Tuning a helical minibinder against SdhE

A methionine at the end of a helix sits in the middle of this binding site on SdhE, an FAD assembly factor from Alphaproteobacteria. Other nonpolar side chains surround it, a partly polar loop follows it, and charged residues line the edges. An 81-residue minibinder lays two helices across this surface. All structures and binding effects described here are computed predictions, and none has been measured.

The target sequence: MDQETRKKLHYRAWHRGTREADMMVGGFFDTYSSNWDADQITWFERLLMEQDVDIMGWAMGTINVPSSFEGDMMNLFKRLDFIKLVDELQNISKD

The starting binder: GLSQEQLAVAIAELEDFLKFAKKFNKRFNKGAEQAVKEEAEAEDNPEQLEIDKASLKNMKKRGKEAIERIKAMIAALKALQ

Predicted complex (target, then binder):
């Protein structure tokens, strides 16, 4: 993923408008995006176009996932192992 | 590794997220139950009603499992303290 695309997606992922959506979508991007191929980037770009309540419901299982989003990426998102503190200045250390 | 201060902040944030997730699931389970009931009343289709009930049961189970994953993350962070 080129640097310009990464910056754009990072901003969109962390600026959803609620803390909880930021933690889920931004946390997922930060945790898993480093080695995404073009298809994975496209999948995430499509996810960002959806309403946050739907995205969160899909991840938590309280809304059925549309067939267009089913697959390995959605299964990874459903793991919920990437929920992080929402604050660009208080990133968790990688030490 | 996370410092003890970073762990405390992360735990507090996840505990607040857990409260949100429980409320979110409760609201959606209630809405989904009402939607299935209203469709059953509008359309007399017992085969479709059984499919909808099974889907609702699975959605509730997945929502409960998501809550347990969040609890597990909190427990794992507390174990590092």
């Amino acid at each position: 993923m080129d640097q310009e695309t990464r910056k754009k997606l990072h901003y969109r992922a962390w600026h959803r408008g609620t803390r909880e959506a930021d933690m889920m979508v931004g946390g997922f991007f930060d945790t898993y995006s480093s080695n995404w191929d073009a298809d994975q980037i496209t999948w995430f770009e499509r996810l960002l176009m959806e309403q946050d309540v739907d995205i969160m419901g899909w991840a938590m299982g309280t809304i059925n996932v549309p067939s267009s989003f089913e697959g390995d990426m959605m299964n990874l998102f459903k793991r919920l192992d990437f929920i992080k503190l929402v604050d660009e200045l208080q990133n968790i250390s990688k030490d | 590794g996370l410092s003890q201060e970073q762990l405390a902040v992360a735990i507090a944030e996840l505990e607040d997220f857990l409260k949100f997730a429980k409320k979110f699931n409760k609201r959606f389970n209630k809405g989904a139950e009402q939607a299935v009931k209203e469709e059953a009343e509008a359309e007399d289709n017992p085969e479709q009603l059984e499919i909808d009930k099974a889907s609702l049961k699975n959605m509730k189970k997945r929502g409960k499992e998501a809550i347990e994953r969040i609890k597990a993350m909190i427990a794992a962070l507390k174990a590092l303290q």

That methionine is target M60, which meets A21 and F24 on the binder's first helix and A66 on its second. Below, target residues are marked as such, and all others belong to the binder. Each variant is compared with the parent sequence, meaning the best design so far, and its edits carry forward only if it becomes the new parent.

1. F17M+F20I replaces two aromatic rings on the first helix. F17 rests against target E20, M23, M24 and I83, and F20 against target E20 and M56. The modelled interaction gets much weaker, and the binder has no reliable placement. Both replacements are hydrophobic, which suggests that ring size or shape matters at one or both positions.

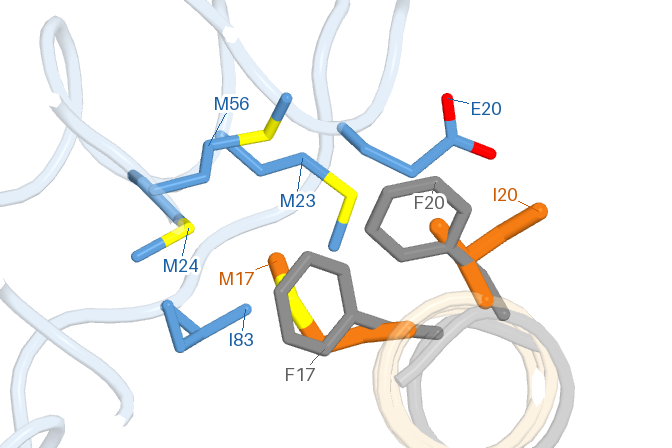
F17M+F20I overlaid on the parent pose, with old side chains gray, new ones orange, and target E20, M23, M24, M56 and I83 blue. Only one of the repeated predictions is pictured each time, with dashes for its possible hydrogen bonds; some don't hold up in repeat predictions, and the text doesn't count them.

2. V9I+F24R changes V9, which has no consistent partner, and F24, which covers target V53, M56, G57 and M60. The result is a far weaker modelled interaction, with no dependable pose. F24R is the likelier cause, since it would put a charge on a nonpolar patch.

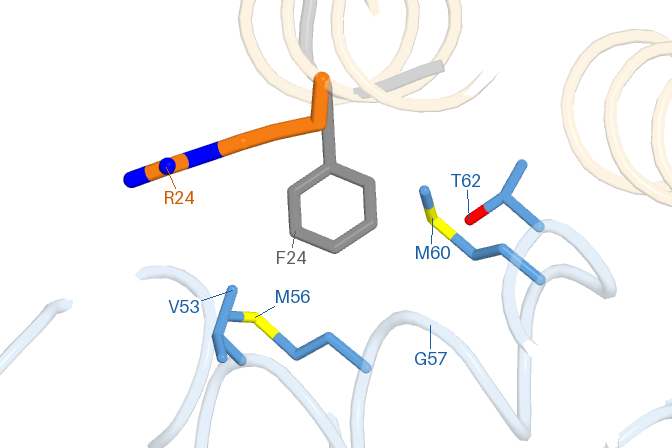
F24R overlaid on the parent pose, with target V53, M56, G57 and M60.

3. R62Y+M73K alters the second helix. R62 touches target G61 and hydrogen bonds to target N64, while M73 lies against target L80, D81 and I83. The modelled interaction is essentially unchanged. Y62 still touches target G61, K73 only grazes target D81, and M59 loses contact with target N64. The lost contacts seem to matter little, unless the two edits offset each other.

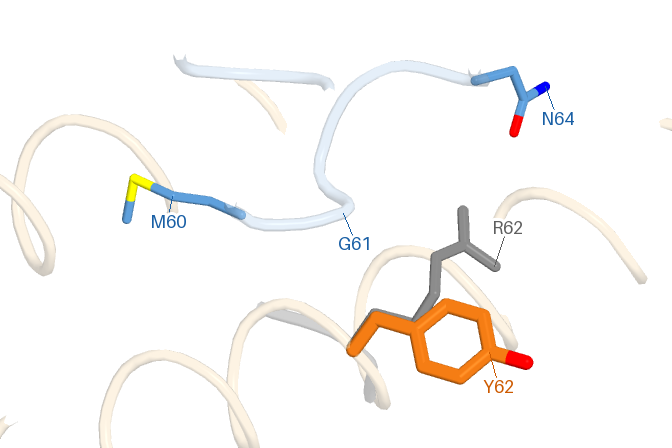
R62Y beside target M60, G61 and N64.

4. F28I+R62E trims the ring that touches target V53 and I63, and reverses the charge beside target G61 and N64. The modelled interaction gets much stronger, and this variant becomes the parent sequence. I28 settles against target T62 and I63, while E62 stays on target G61 and forms a salt bridge with target K78. Elsewhere, M59 gains target I63 and R69 leaves target R79. An acid plausibly suits the nearby lysine better than arginine does, though the fit of I28 may also contribute.

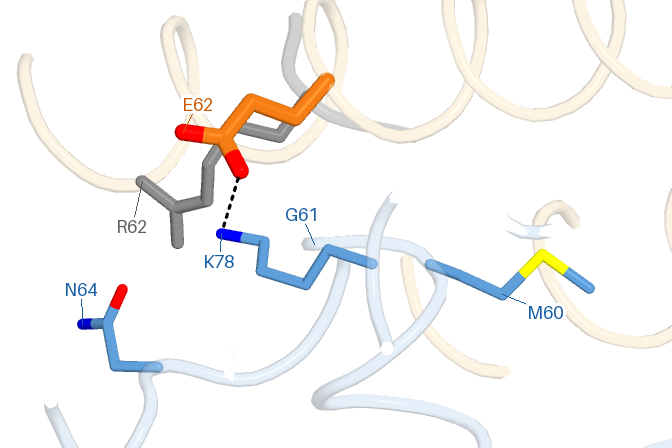
R62E with target M60, G61, N64 and K78.

5. E13S+M59Q comes next. In this parent, E13 only brushes target R19, M23 and L85, and M59 lies along target T62, I63 and N64. The modelled interaction gets stronger, so both edits carry forward. S13 hydrogen bonds to target R19, and Q59 to target N64 and the backbone of target T62. Glutamine has about the reach of methionine but adds an amide, which probably suits this polar loop. Either edit could account for the gain.

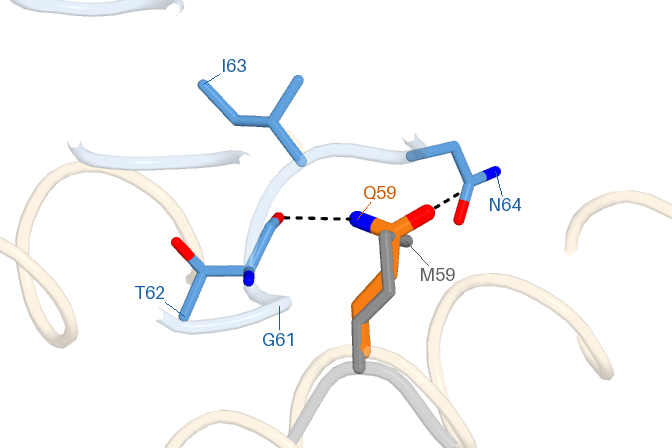
M59Q along target G61, T62, I63 and N64.

6. V9W+L14W puts tryptophan in place of V9, which lacks a lasting contact, and L14, which touches target I83. This makes the modelled interaction weaker. W9 reaches target L89, but W14 finds no stable partner, and M73 loses target L80. New contacts from G63, R69 and I70 evidently do not compensate. Leucine may simply fit beside target I83 better than a bulky ring.

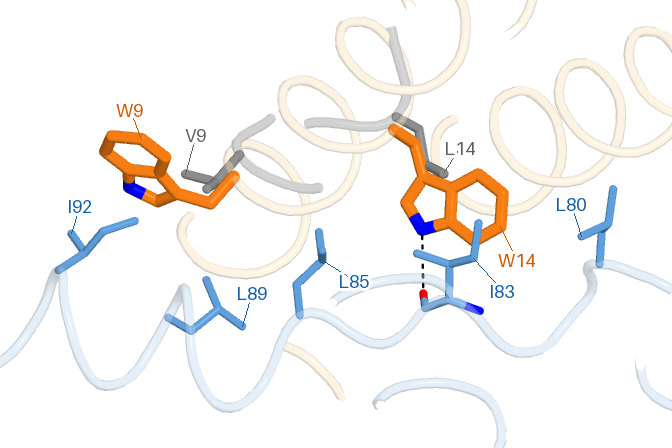
V9W+L14W with target L80, I83, L85 and L89.

7. Q6R+F17Y changes Q6, which has no regular target contact, and adds a hydroxyl to the ring lying among target E20, M23, M24 and I83. The modelled interaction becomes far weaker, and the binder's position is uncertain. A likely explanation is that the largely nonpolar surroundings of F17 accommodate a hydroxyl poorly, although Q6R is not tested separately.

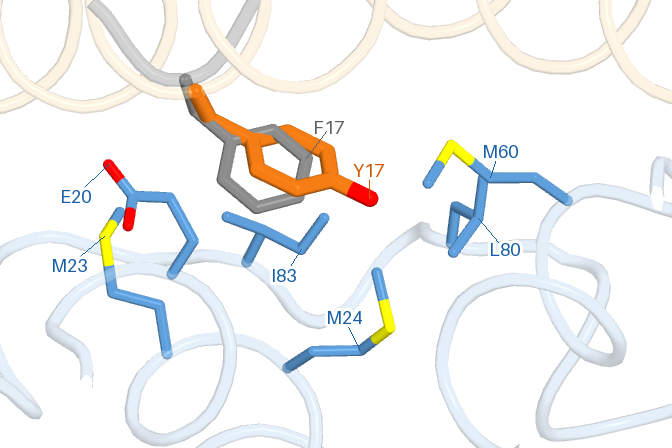
F17Y overlaid on the parent pose, among target E20, M23, M24 and I83.

8. F17I+E62Q swaps that same ring for a branched side chain and neutralizes the partner of target K78. A much weaker modelled interaction follows, without a trustworthy pose. Losing the salt bridge may contribute, but methionine, tyrosine and isoleucine at position 17 all accompany large losses, pointing to a specific preference for phenylalanine.

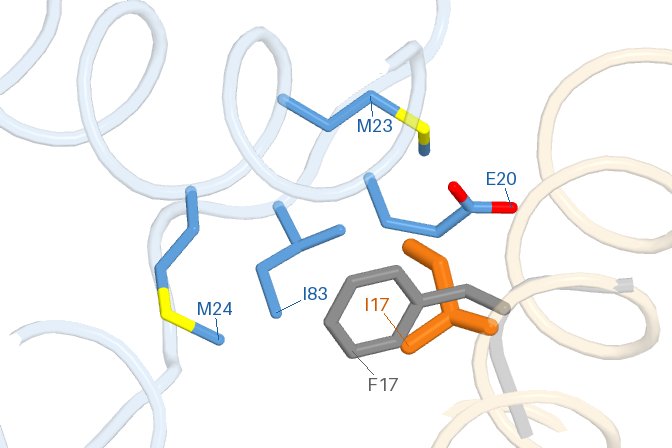
F17I overlaid on the parent pose, with target E20, M23, M24 and I83.

9. A66L+R69E enlarges the alanine on target M60 and reverses the charge of R69, which now hydrogen bonds to the backbone of target K78. The modelled interaction gets much weaker, and no clear arrangement emerges. Leucine may crowd the methionine, and glutamate cannot donate a hydrogen bond as arginine does, so both edits are suspects.

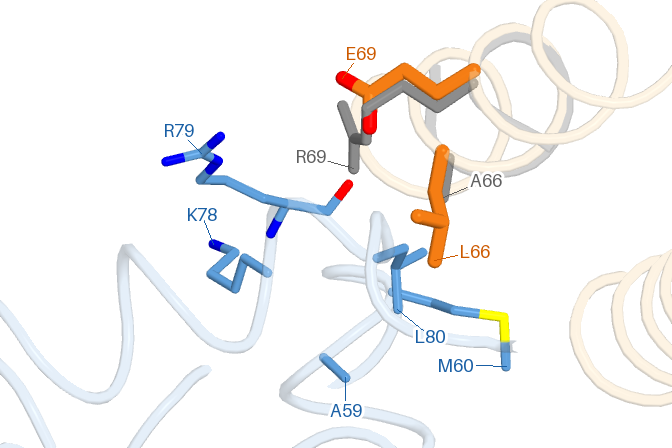
A66L+R69E overlaid on the parent pose, near target M60, K78 and R79.

10. F20R+R69N replaces the ring on target E20 and M56 and shortens the side chain reaching the backbone of target K78. The modelled interaction is far weaker, with the pose unresolved. Arginine might seem a natural partner for target E20, but it probably covers target M56 less well than a ring. Asparagine may also be too short to keep the backbone bond.

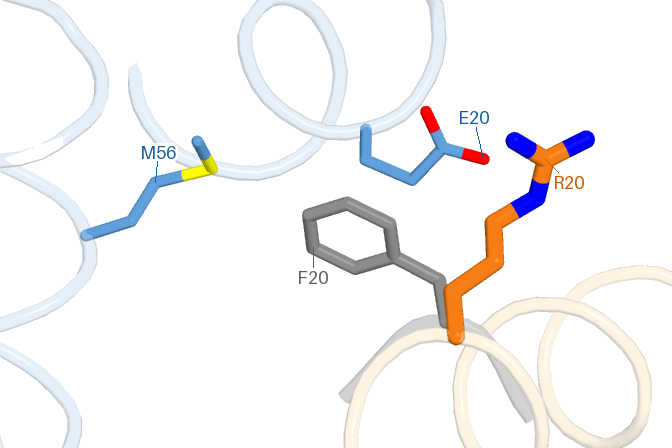
F20R overlaid on the parent pose, beside target E20 and M56.

11. N29H+M73Q edits N29, which skims target T62, and M73, which here touches target L80 and D81. The modelled interaction holds about level, and the parent sequence stays. H29 has no persistent contact, while Q73 touches target D81 and hydrogen bonds to the backbone of target L80. Q59 loses its bond to the backbone of target T62. Together with variant 3, this suggests that position 73 tolerates long polar side chains.

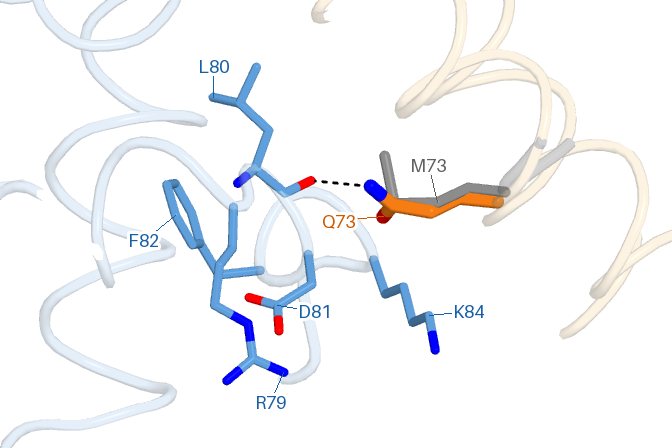
M73Q near target L80, D81 and K84.

12. L14G+A66L removes the side chain touching target I83 and enlarges the one touching target M60. The modelled interaction comes out much weaker, and the binder cannot be placed with confidence. Sharing A66L with variant 9 supports the crowding explanation, but glycine also gives up packing and tends to destabilize helices.

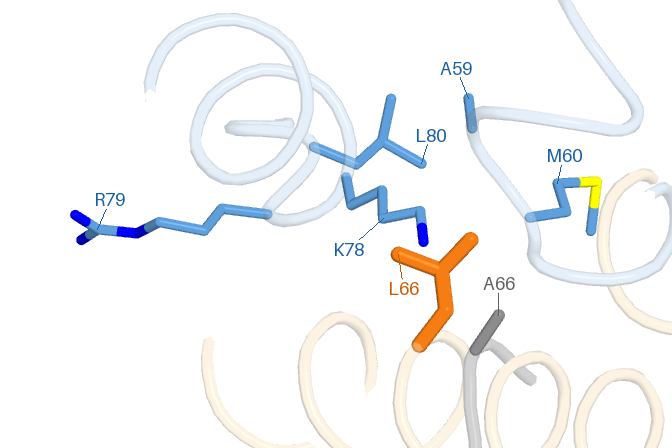
A66L with target A59, M60, K78 and L80.

13. Q59L+G63T changes Q59, which hydrogen bonds to target T62 and N64, and G63, which lightly contacts target M60 and T62. The modelled interaction gets far weaker, leaving no convincing pose. Leucine cannot make the amide's bonds, but nonpolar methionine holds this position in earlier parents. Suspicion therefore leans toward threonine, which adds bulk where the helix passes close to the target.

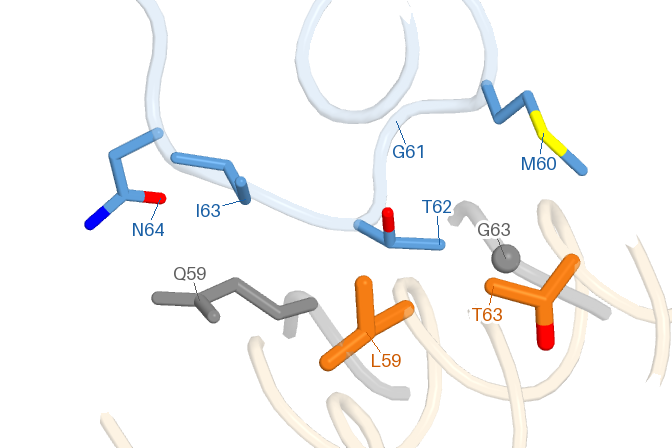
Q59L+G63T beside target M60, T62 and N64.

14. A10L+F24L enlarges A10, which has no steady partner, and shrinks the ring spanning target V53, M56, G57 and M60. The modelled interaction is much weaker, and the docking is uncertain. Read alongside variant 2, this suggests that being nonpolar is not enough at position 24. A flat ring may be needed to cover the space over target G57, which has no side chain.

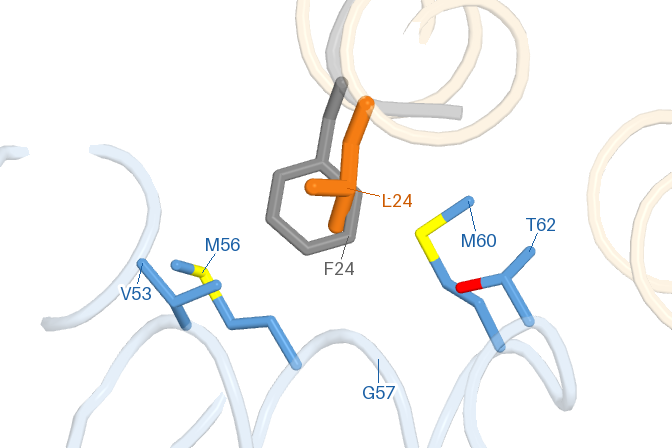
F24L against target V53, M56, G57 and M60.

15. S55A+G63Y removes the hydroxyl bonded to target N64 and puts a ring on the glycine next to target M60 and T62. The pair gives a far weaker modelled interaction and no settled pose. The missing hydrogen bond may count, but as in variant 13, a lack of room at position 63 is a plausible cause.

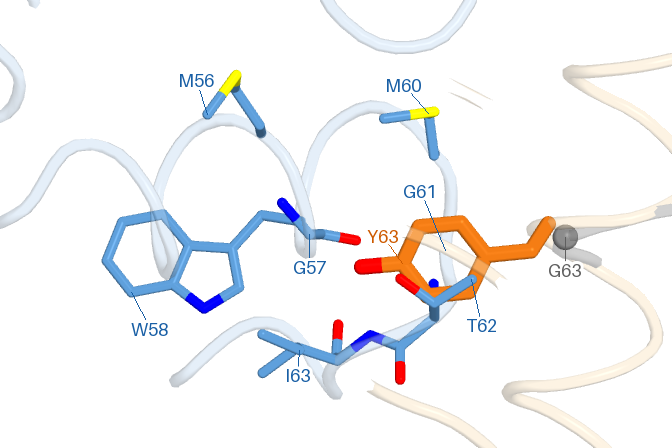
G63Y overlaid on the parent pose, with target G57, M60, G61 and T62.

16. S13M+A66V replaces the serine bonded to target R19 and the alanine on target M60. The modelled interaction gets much weaker. M13 touches target M23 instead of making the hydrogen bond, and V66 still meets target M60. F17 shifts from target I83 to target F82, and M73 trades target L80 and D81 for target I83. Even valine's modest bulk may disturb neighboring packing, though the lost serine bond could matter too.

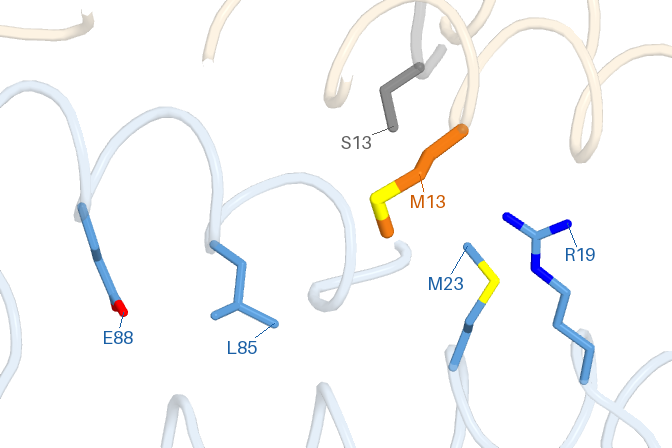
S13M with target R19, M23, L85 and E88.

17. N29L+A76E changes two peripheral residues: N29 only just reaches target T62, and A76 has no consistent contact. The modelled interaction gets stronger, making this the parent sequence. L29 rests on target T62, and E76 forms a salt bridge with target K84. N25 gains contact with target M60 and a hydrogen bond to target T62, and M73 regains target I83, while Q59 loses its hydrogen bond to target N64. Extending the interface at both ends probably helps, although the two contributions cannot be separated.

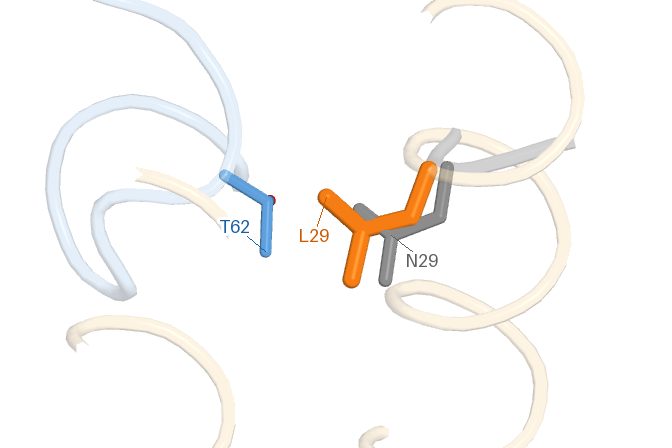
N29L beside target T62.

18. A21V+E62R enlarges the other alanine on target M60 and restores arginine where E62 meets target G61 and K78. The modelled interaction becomes far weaker, and the binder adopts a different pose. V21 now touches target M23, while R62 pairs with target D22 but sits near the like charge of target R19. Since the starting design holds the original pose with R62, crowding by valine may drive the move, compounded by the lost bridge to target K78.

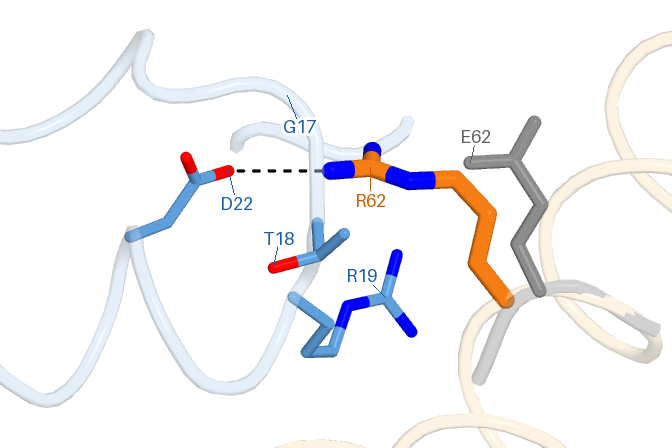
E62R with the parent binder overlaid on the variant's pose, near target R19 and D22.

19. F20Q+Q59M replaces the ring on target E20 and M56 and returns methionine to the position alongside target T62 and N64. The modelled interaction gets much weaker, with no reliable structure for the complex. Earlier parents keep their pose with M59, so F20Q is the likelier cause, in line with the other variants that remove this ring.

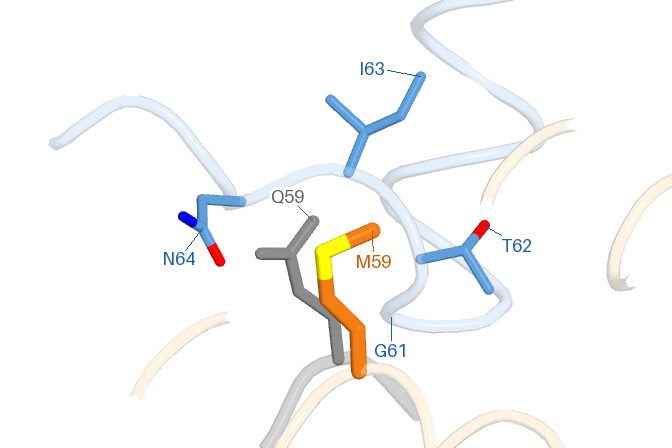
Q59M overlaid on the parent pose, along target G61, T62, I63 and N64.

The best design overall is variant 17, which carries E13S+F28I+N29L+M59Q+R62E+A76E. Its modelled interaction is much stronger than that of the starting binder, and its interface is predicted with confidence.

The final sequence: GLSQEQLAVAIASLEDFLKFAKKFNKRILKGAEQAVKEEAEAEDNPEQLEIDKASLKNQKKEGKEAIERIKAMIAELKALQ

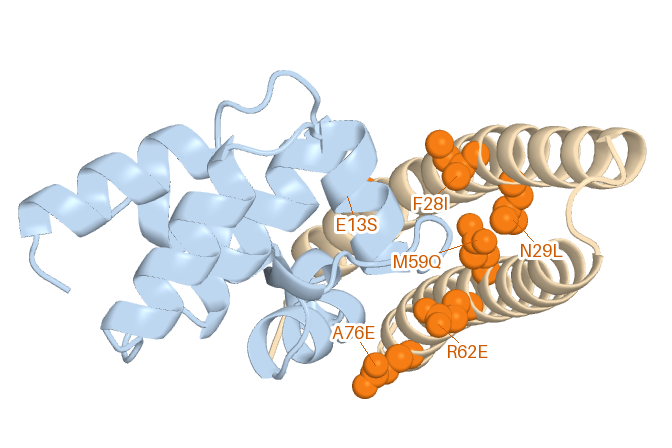
The final complex, with the target pale blue, the binder pale orange, and side chains that differ from the start as orange spheres.

Against SdhE, the predictions favor a core of phenylalanines on the first helix: F17 against target M23, M24 and I83, F20 against target E20 and M56, and F24 over target V53, G57 and M60. Every variant that replaces one has a much weaker modelled interaction, though always alongside another edit. They also favor leucine at position 14, next to target I83, and very small residues around target M60, where A21, G63 and A66 appear to let the helices sit close.

Around that core, the predictions favor side chains matched to their neighbors. Aliphatic I28 and L29 pack against the target's loop around T62, while N25, S55 and Q59 supply hydrogen bonds to it. Acidic E62 and E76 pair with target K78 and K84, S13 bonds to target R19, and R69 reaches the backbone of target K78. Position 73 appears more forgiving. The changes to avoid, on these predictions, are replacing a core ring, even with tyrosine or leucine, adding bulk around target M60, and giving up the acid that faces target K78.